Nanobody designs against a lactose phosphotransferase system repressor

The target is the lactose phosphotransferase system repressor from Lactobacillales.

Target sequence: MIKNVRLNKIIDIVKLNGGNMTTSEIASTLGVSEVTIRRDLKELEAQGKIKREHGGATSIESPKRIEFSTDEKMLLNIDKKEIIGKKLGNLIPNNSTIFLGAGTTLLLSIPYLANKHLTFITNSYPAFQFLLKYDTRVILTAGELYKKTGEFLGKIAEKSFEDINIDYALCSTNGISENKVTTSNSQQGSLQSTAMSCSNKKIIVADTSKIGTLDVITFSTLDEFDLLVSDDDWNENIKRKYSRYIEIK

Starting nanobody, numbered sequentially along the chain: QVQLQESGGGSVQPGGSLTLSCAASGYFFNLYIMGWFRQAPGKENEGVAAIIPLDGNTTYADSVKGRFTISRDNAKDTVYLRMNSLKPEDTAIYYCASLDLAKIFSSKEYYWGQGTQVTVSS

The two are predicted to dock like this:
């Protein structure tokens, strides 16, 4: 790592980690020796860019901080999405090639997939950017960016799947009612259907809040998928009804 | 680094309406959960509303459900809080906040704006 790049990274990580970090924490985060970090901190302090205190560094400016409450995480269905991510991590074999669809459920599944040596194919620019934080092989489709969702859509995006073989397509939905799988935009449906056509196994993900709701476009039916992966918060009568259409994990 | 700038605060009579805006600048806005928090005099911070990226799922504190609406415009990198039927107890400094999705299961830190004052009184 070039020295000037390392110095700037030190400033940034200290600021982002609550305005102070120990030398050991900085060294661990940057993958360099503590001796190197101590030298860097001395130089940064001399430049007036950081303050050295008690075996570490303090930012000249500390950011305001606030944490998500447990109640806010529950109200966003984040716990349900984490359950789905864990299930996908257990289901998808290491070294698989997968299509990762757009949507928050699949986006939040990335931490449970990223250490399995997968090849990811996605039309979601947010998912692509998130995956860059991990050591993963990632293919982003071409196409026109739909800025509302950060998806590449249309014929150019769909053509990106030509000659690609996918082990698992992981698809998202805005609502499932009866056998209908629905979304807000026909191009979103078309893109996912194209990815499914190149895939050995097709998985639809949806937390239980999506069950019994419809969006404006039906793009597929449950029988076109091999598996529905959901959270565990089912009403048993409702789960029994939907199990007639598809295996539920 | 994400920077957040709130606007739209002010004084209003009980029953009135205000719309707060939060302009974000920085890297890709779609990777961030956006929220509004408020701090009334002598009270702790309270989460008001949050919106997650992409599918637009929202949540609200019970005290504001049915009166407040959070929305986001990813093309403009802006989040809004439309506040209707305002009450004196809604008087507070309102803060826009953002959380990187990569940190939701491990980190506890928001980037926080400067705050905008909302006052509801006759």
């Amino acid at each position: 790592m070039i020295k000037n790049v390392r110095l700037n990274k030190i400033i940034d990580i200290v600021k982002l980690n609550g305005g102070n970090m120990t030398t050991s924490e900085i060294a661990s985060t940057l993958g360099v020796s503590e001796v190197t970090i101590r030298r860097d901190l001395k130089e940064l302090e001399a430049q007036g860019k950081i303050k050295r205190e008690h075996g570490g560094a303090t930012s000249i400016e500390s950011p305001k901080r606030i944490e998500f409450s447990t109640d806010e995480k529950m109200l966003l269905n984040i716990d349900k999405k984490e359950i789905i991510g864990k299930k996908l991590g257990n289901l998808i074999p290491n070294n698989s090639t997968i299509f990762l669809g757009a949507g928050t459920t699949l986006l939040l599944s990335i931490p449970y997939l990223a250490n399995k040596h997968l090849t990811f194919i996605t039309n979601s620019y947010p998912a692509f950017q998130f995956l860059l934080k991990y050591d993963t092989r990632v293919i982003l489709t071409a196409g026109e960016l739909y800025k509302k969702t950060g998806e590449f859509l249309g014929k150019i995006a769909e053509k990106s799947f030509e000659d690609i073989n996918i082990d698992y397509a992981l698809c998202s939905t805005n609502g499932i009612s009866e056998n209908k799988v629905t979304t807000s935009n026909s191009q979103q449906g078309s893109l996912q259907s194209t990815a499914m056509s190149c895939s050995n196994k097709k998985i639809i993900v949806a937390d239980t809040s999506k069950i019994g709701t419809l969006d404006v476009i039906t793009f597929s039916t449950l029988d076109e998928f091999d598996l529905l992966v959901s959270d565990d918060d089912w009403n048993e009568n409702i789960k029994r009804k939907y199990s007639r259409y598809i295996e539920i994990k | 680094q994400v920077q957040l700038q709130e606007s739209g605060g002010g004084s209003v009579q009980p029953g009135g309406s205000l719309t707060l805006s939060c302009a974000a600048s920085g890297y890709f806005f779609n990777l961030y959960i956006m929220g509004w928090f408020r701090q009334a005099p002598g009270k702790e911070n309270e989460g008001v509303a949050a919106i997650i990226p992409l599918d637009g799922n929202t949540t609200y504190a019970d005290s504001v459900k049915g009166r407040f609406t959070i929305s986001r415009d990813n093309a403009k990198d802006t989040v809004y809080l439309r506040m209707n039927s305002l009450k004196p107890e809604d008087t507070a400094i309102y803060y826009c906040a953002s959380l990187d999705l990569a940190k939701i299961f491990s980190s506890k830190e928001y980037y926080w704006g400067q705050g905008t004052q909302v006052t509801v009184s006759s």

All structures and outcomes here are computed predictions, and none has been tested by experiment.

Q: True or false: D55F, in CDR2, weakens the starting nanobody's predicted binding.

A: False; predicted binding barely shifts. The binder's Asp55 hydrogen-bonds to target Thr104, whereas Phe55 rests against Gly103 and Thr104. The binder moves, and its Ile52, Leu101 and Ala102 each lose a contact. The ring's new packing may offset these losses. The starting design remains the running best.

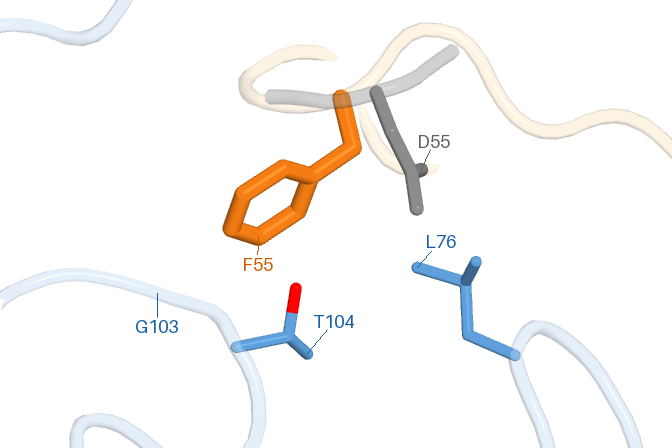
D55F near target Leu76, Gly103 and Thr104, with the old binder laid onto the new pose, the old side chain gray, the new one orange and target residues blue. In every panel, a dashed line is a polar contact in that particular model; the discussion ignores those that don't recur across predictions.

Q: Does F29L, in CDR1, help or hurt?

A: It helps predicted binding greatly. Neither Phe29 nor Leu29 makes steady contact with the target, so the effect is presumably indirect, perhaps through the shape of the loop. As the binder resettles, its Asn30 hydrogen-bonds to the backbone of target Lys147, its Leu31 reaches target Phe130 and its Ala50 meets target Phe68, while some contacts with target Thr104, Leu107 and Pro126 are lost. F29L is carried forward.

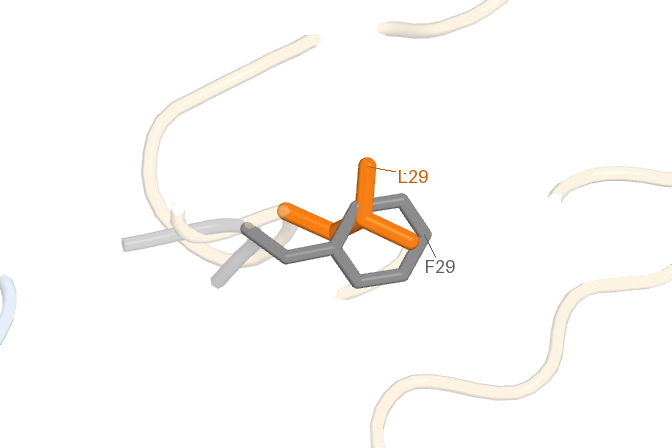
F29L, with no target residue close enough to be drawn.

Q: Would a design with I33P in CDR1 and L101M in CDR3 be preferred over the running best?

A: No, the running best is predicted to bind far better. Its Ile33 touches target Phe68, and its Leu101 lies against target Leu108 and Phe130. The variant cannot be placed reliably on the target. Proline may distort the backbone, or flexible methionine may fit the hydrophobic patch less well, but their effects cannot be separated. Both are dropped.

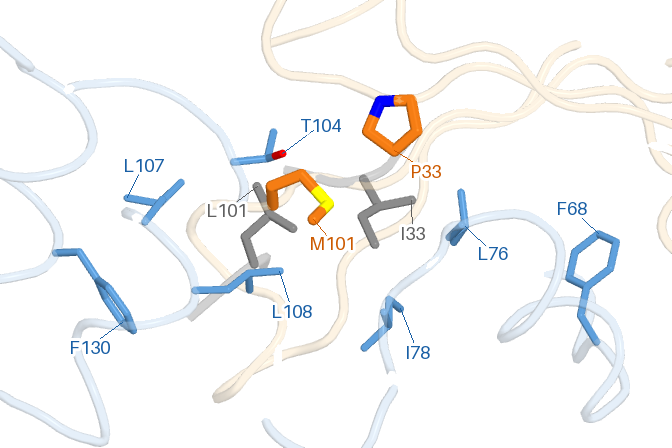
L101M and I33P, with target residues including Phe68, Leu108 and Phe130.

Q: Is Y110M, in CDR3, an upgrade over the running best?

A: No, it is a predicted downgrade. The binder's Tyr110 sits against target Phe68; Met110 still does, and also reaches Glu67. The binder shifts, however, and despite some new contacts its Phe28 leaves target Tyr125 and Pro126, and its Asn30 loses the bond to target Lys147. The aromatic ring may help hold this pose, and Tyr110 stays.

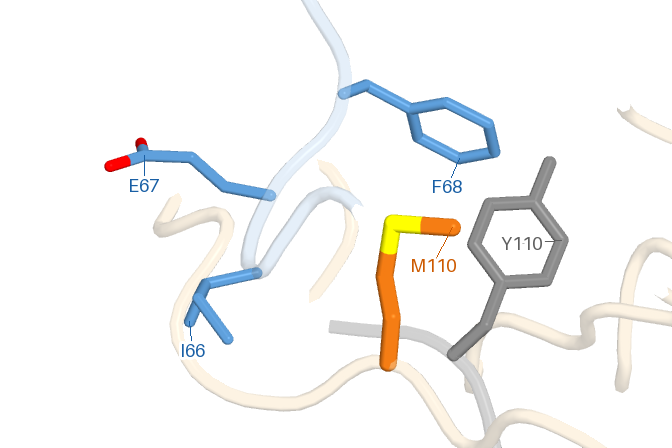
Y110M beside target Ile66, Glu67 and Phe68.

Q: Statement: I52L and T59R in CDR2, with A102Y in CDR3, would impair recognition of the target. True?

A: True, predicted recognition is impaired. Leu52 keeps target Leu76 but loses Ile78. Arg59 gives up target Glu72 and hydrogen-bonds to the backbone of Leu75. Tyr102 adds target Tyr134 to the Phe130 and Lys133 that alanine touches. Elsewhere, the binder's Asn30 loses its bond to target Lys147, and its Leu54 leaves target Thr104 and Thr149. Those losses may outweigh the gains, though no single change can be blamed. None is kept.

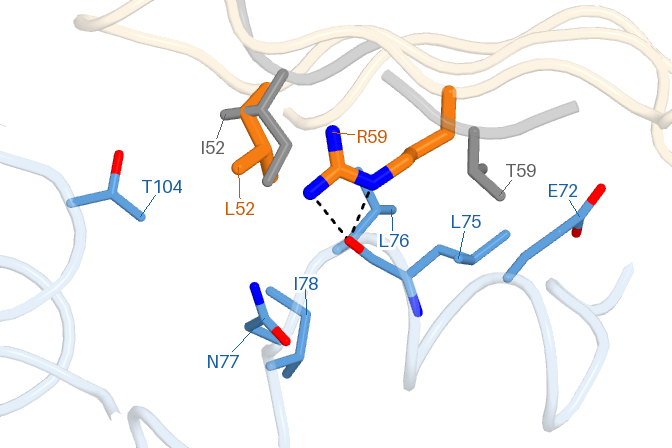
T59R and I52L, with target residues including Glu72, Leu75, Leu76 and Ile78.

Q: True or false: L31Y in CDR1, D55G in CDR2 and L99Q in CDR3 together make a weaker binder.

A: True, it is predicted to be far weaker. In the running best, Leu31 nestles against target Pro126, Gln129 and Phe130, Asp55 bonds to target Thr104, and Leu99 has no lasting contact. The variant finds no dependable binding position. Tyrosine may crowd the leucine's site, and glycine has no side chain to bond with, but the cause is unresolved. The running best stands.

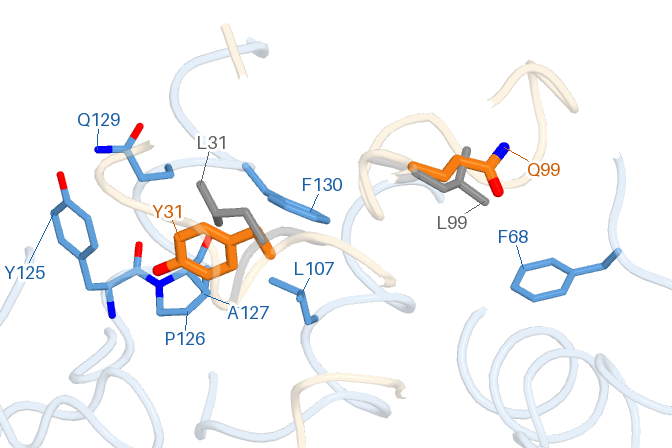
L31Y and L99Q laid onto the earlier design's pose, with target residues including Pro126, Gln129 and Phe130.

Q: Does N30Y, in CDR1, help or hurt?

A: It helps, by prediction. Like Asn30, the binder's Tyr30 hydrogen-bonds to the backbone of target Lys147, but it also lies against Pro126, Thr149 and Gly150. Proline and glycine offer surfaces that suit a flat ring, so tyrosine probably adds packing without giving up the polar link. The pose adjusts, with the binder's Leu31 trading target Gln129 for Leu107. N30Y joins the running best.

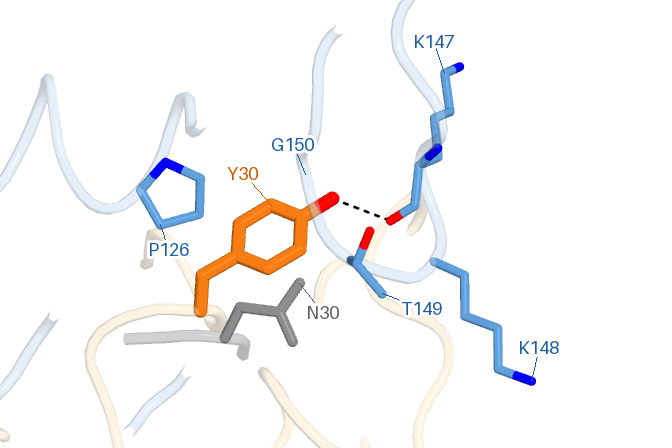
N30Y among target Pro126, Lys147, Lys148, Thr149 and Gly150.

Q: Would a design with A102I and F105Y, both in CDR3, be preferred over the running best?

A: Yes, it is predicted to bind better. Ile102 meets the same target Phe130 and Lys133 as alanine, with more hydrophobic surface to offer. Tyr105 keeps target Glu82 and Tyr112, exchanges Ile78 for Pro111, and hydrogen-bonds to the backbone of Leu108. The binder also shifts, bringing its framework onto target Phe68 and Lys73. The credit belongs to the pair, and both are carried forward.

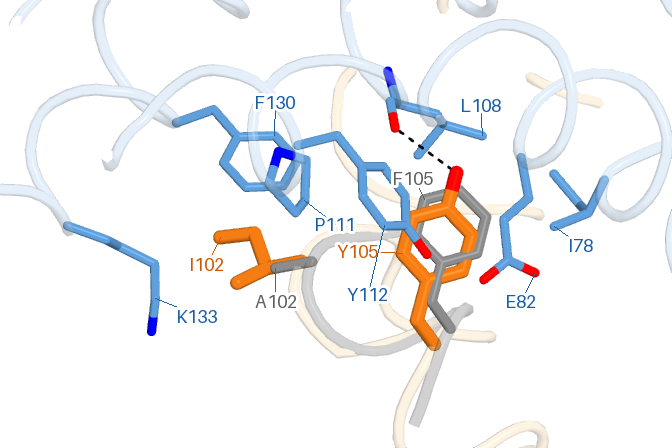
F105Y and A102I, with the old binder laid onto the new pose and target residues including Leu108, Tyr112, Phe130 and Lys133.

Q: Is the combination of L31I, L54I in CDR2 and Y105R an upgrade?

A: No, it is a large predicted downgrade. Ile31 only grazes target Leu107 and Pro126, which leucine contacts well. Ile54 keeps target Pro126 and gains Thr149, but loses Gly103, Thr104 and Leu107. Arg105 loses target Glu82 and the bond to Leu108. The binder's Lys108 gains a salt bridge to target Glu82, but its Arg72 nears the like-charged target Lys148. Isoleucine branches closer to the backbone than leucine and may fit these sites poorly, though no change is isolated. All are discarded.

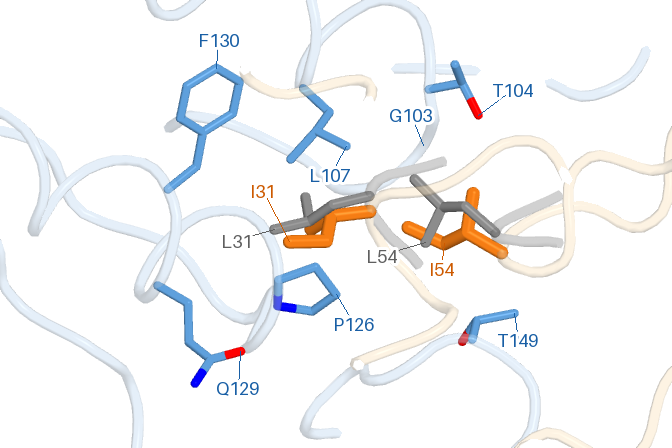
L54I and L31I, with target residues including Gly103, Thr104, Leu107 and Pro126.

Q: Statement: I52T, D55Y and I102M together would impair recognition of the target. True?

A: True, predicted recognition is greatly impaired. Thr52 keeps target Leu76 but loses Thr104. Tyr55 gives up the hydrogen bond to target Thr104 and lies against Gly103, Thr149 and Asn174. Met102 keeps isoleucine's partners. The binder's Leu54 also comes away from target Thr104 and Leu107, suggesting a loosened CDR2. Since D55F is tolerated in the starting design, the lost bond alone may not explain the drop. Nothing is kept.

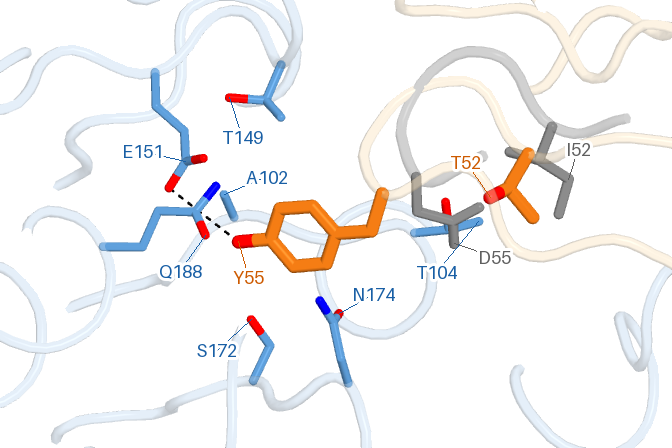
D55Y and I52T, with target residues including Thr104, Thr149 and Asn174.

Q: True or false: L54H, with K108V in CDR3, makes a weaker binder.

A: True, predicted binding is much weaker. The binder's Leu54 sits among target Gly103, Thr104, Leu107 and Pro126, while the more polar His54 touches only Gly103. Lys108 lies against target Leu75, whereas Val108 makes a backbone hydrogen bond to target Arg65 in a different pose altogether. Either change could have unseated the binder, and both are dropped.

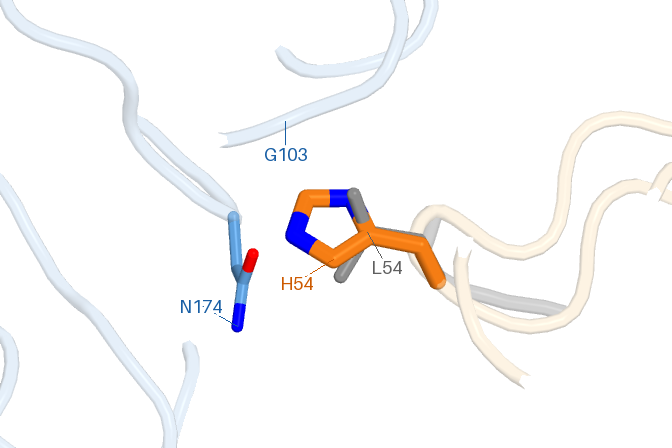
L54H near target Gly103 and Asn174, with the old binder laid onto the new pose.

Q: Does K108R help or hurt?

A: Neither; predicted binding is about the same. The binder's Arg108 keeps lysine's contact with target Leu75 and adds a salt bridge to Asp79. Meanwhile, binder Tyr60 loses its backbone bond to target Lys73, and binder Tyr110 leaves target Thr70. These losses may cancel the gain, or the bridge may be worth little in competition with water. The running best keeps Lys108.

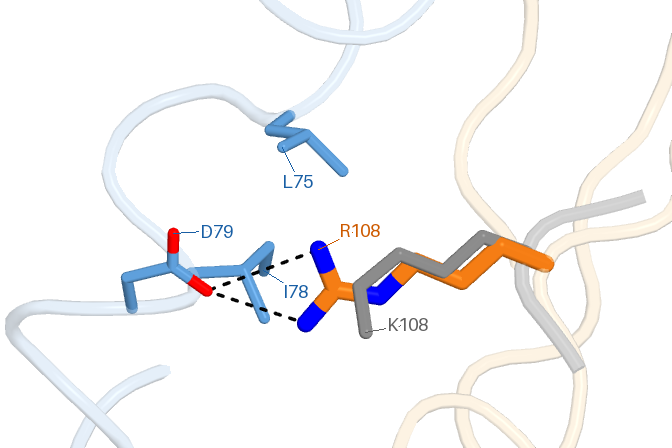
K108R beside target Leu75, Ile78 and Asp79, with the old binder laid onto the new pose.

Q: Would a design with G35S in CDR1, Y105F and K108R be preferred over the running best?

A: Yes, it is predicted to bind better. Neither Gly35 nor Ser35 steadily touches the target. Phe105 gives up tyrosine's hydrogen bond and target Pro111, and settles against Ile78, Glu82, Leu108 and Tyr112. Arg108 again pairs with target Asp79. In the shifted pose, binder Ile33, Phe37 and Gly47 trade or gain contacts to meet target Met74, Asp71 and Thr70, respectively. K108R alone is neutral, so the gain probably needs at least one of the other changes. All three are carried forward.

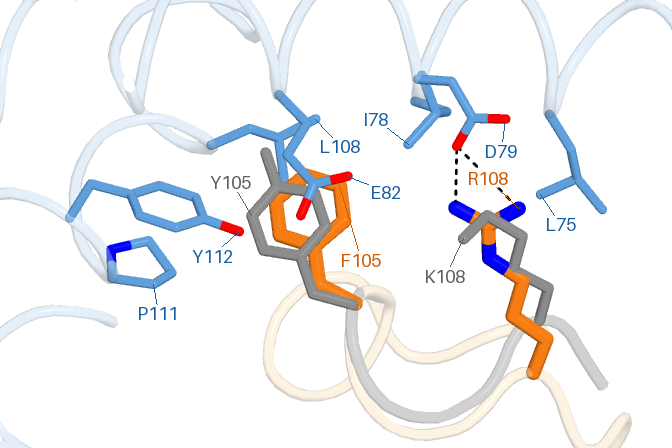
Y105F and K108R, with target residues including Ile78, Asp79, Glu82 and Tyr112.

Q: Is the combination of L31V, D55K and L99K an upgrade?

A: No, it is a steep predicted downgrade. Val31, shorter than leucine, hardly reaches target Leu107 and Pro126. Lys55 swaps the hydrogen bond to target Thr104 for one to Asn174 and comes close to the positive Lys210. Lys99, like Leu99, only brushes target Leu75. The binder shifts, losing contacts with target Lys73. Thinner packing and charge repulsion are both plausible causes. The running best is unchanged.

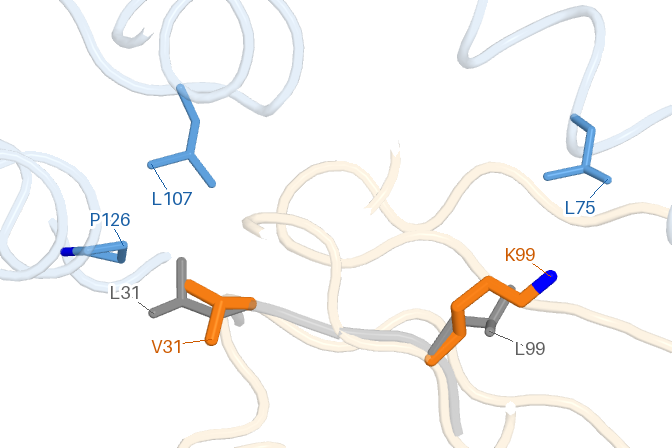
L31V and L99K near target Leu75, Leu107 and Pro126, with the old binder laid onto the new pose.

Q: Statement: Y30S would impair recognition of the target. True?

A: True, and the predicted loss is large. The binder's Ser30 still touches target Pro126, but loses Thr149, Gly150 and the hydrogen bond to the Lys147 backbone. Serine appears too short either to make the bond that asparagine and tyrosine share or to cover the surface that tyrosine does. Tyr30 stays.

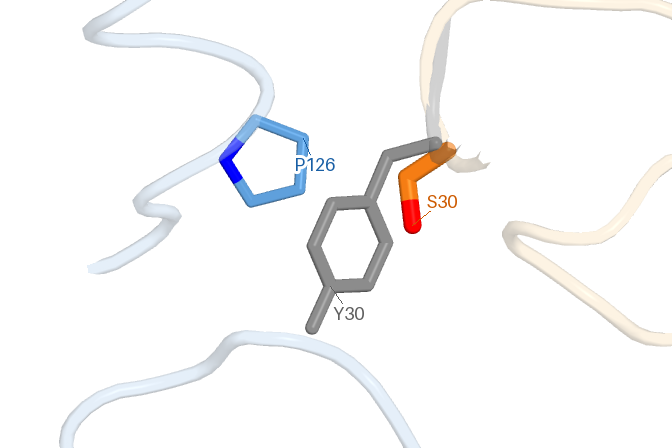
Y30S beside target Pro126, with the old binder laid onto the new pose.

Q: True or false: D55L with R108H makes a weaker binder.

A: True, it is predicted to be much weaker. Leu55 touches target Thr104 but cannot hydrogen-bond through its side chain. His108, shorter than arginine and usually uncharged, keeps target Leu75 but loses the bridge to Asp79. Contacts with target Thr70, Asp71 and Met74 also disappear. Earlier designs manage without one or the other polar link, so the cost may lie in the combination or in the poorer fit nearby. Neither change is kept.

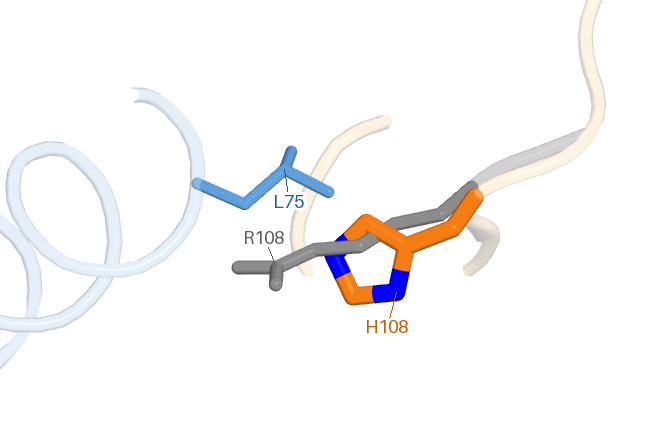
R108H beside target Leu75, with the old binder laid onto the new pose.

Q: Do L54F, L99D and F105Y together help or hurt?

A: They hurt predicted binding badly. Phe54 exchanges target Leu107 for Thr149, Asp99 loses leucine's faint touch on target Leu75, and Tyr105 again bonds to the backbone of target Leu108 while leaving Ile78. The binder shifts, gaining some CDR2 contacts, but its Ile33 loses target Met74 and Ile78. Tyr105 appears in an earlier improvement, so suspicion falls more on the bulkier Phe54 or the new charge at 99, without proof. All three are dropped.

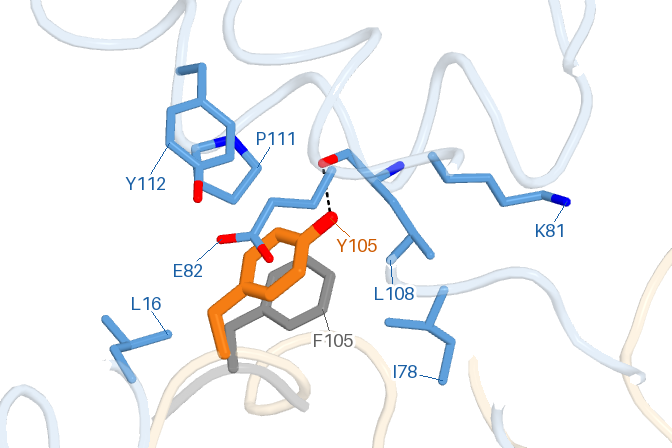
F105Y, with the old binder laid onto the new pose and target residues including Ile78, Glu82, Leu108 and Tyr112.

The best design overall carries F29L, N30Y, G35S, A102I and K108R, with position 105 back at phenylalanine. It is predicted to bind far better than the start, and its interface is modelled with confidence.

Final sequence: QVQLQESGGGSVQPGGSLTLSCAASGYFLYLYIMSWFRQAPGKENEGVAAIIPLDGNTTYADSVKGRFTISRDNAKDTVYLRMNSLKPEDTAIYYCASLDLIKIFSSREYYWGQGTQVTVSS

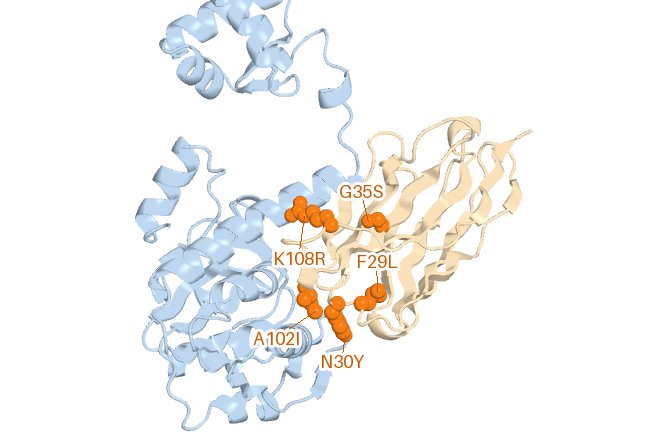
The final complex, with the target pale blue, the binder pale orange and the side chains that differ from the start as orange spheres.

The predictions favor a largely hydrophobic interface with well-placed polar links. The clearest single-change evidence is in the binder's CDR1: leucine over phenylalanine at 29, apparently acting indirectly, and tyrosine at 30 to cover target Pro126, Thr149 and Gly150 while bonding to the Lys147 backbone. They also favor leucines at binder positions 31 and 54 against target Leu107 and Pro126, although every replacement there comes with other changes.

In CDR3, the favored side chains are hydrophobic at 101, 102 and 104, facing target Leu108, Phe130 and Ile78, respectively, and aromatic at 105, beside target Tyr112. Binder Ile33 and Ile52 cover target Met74, and the framework bonds to target Thr70 and Lys73. Binder Asp55 bonds to target Thr104 and binder Arg108 to target Asp79, but neither link shows a predicted advantage when tested alone.

The predictions argue against serine at binder position 30 and methionine at 110. Less certainly, because the changes come in groups, they disfavor replacing the leucines at 31 and 54, proline at 33, a charge at 99, and a positive side chain at 55 near target Lys210.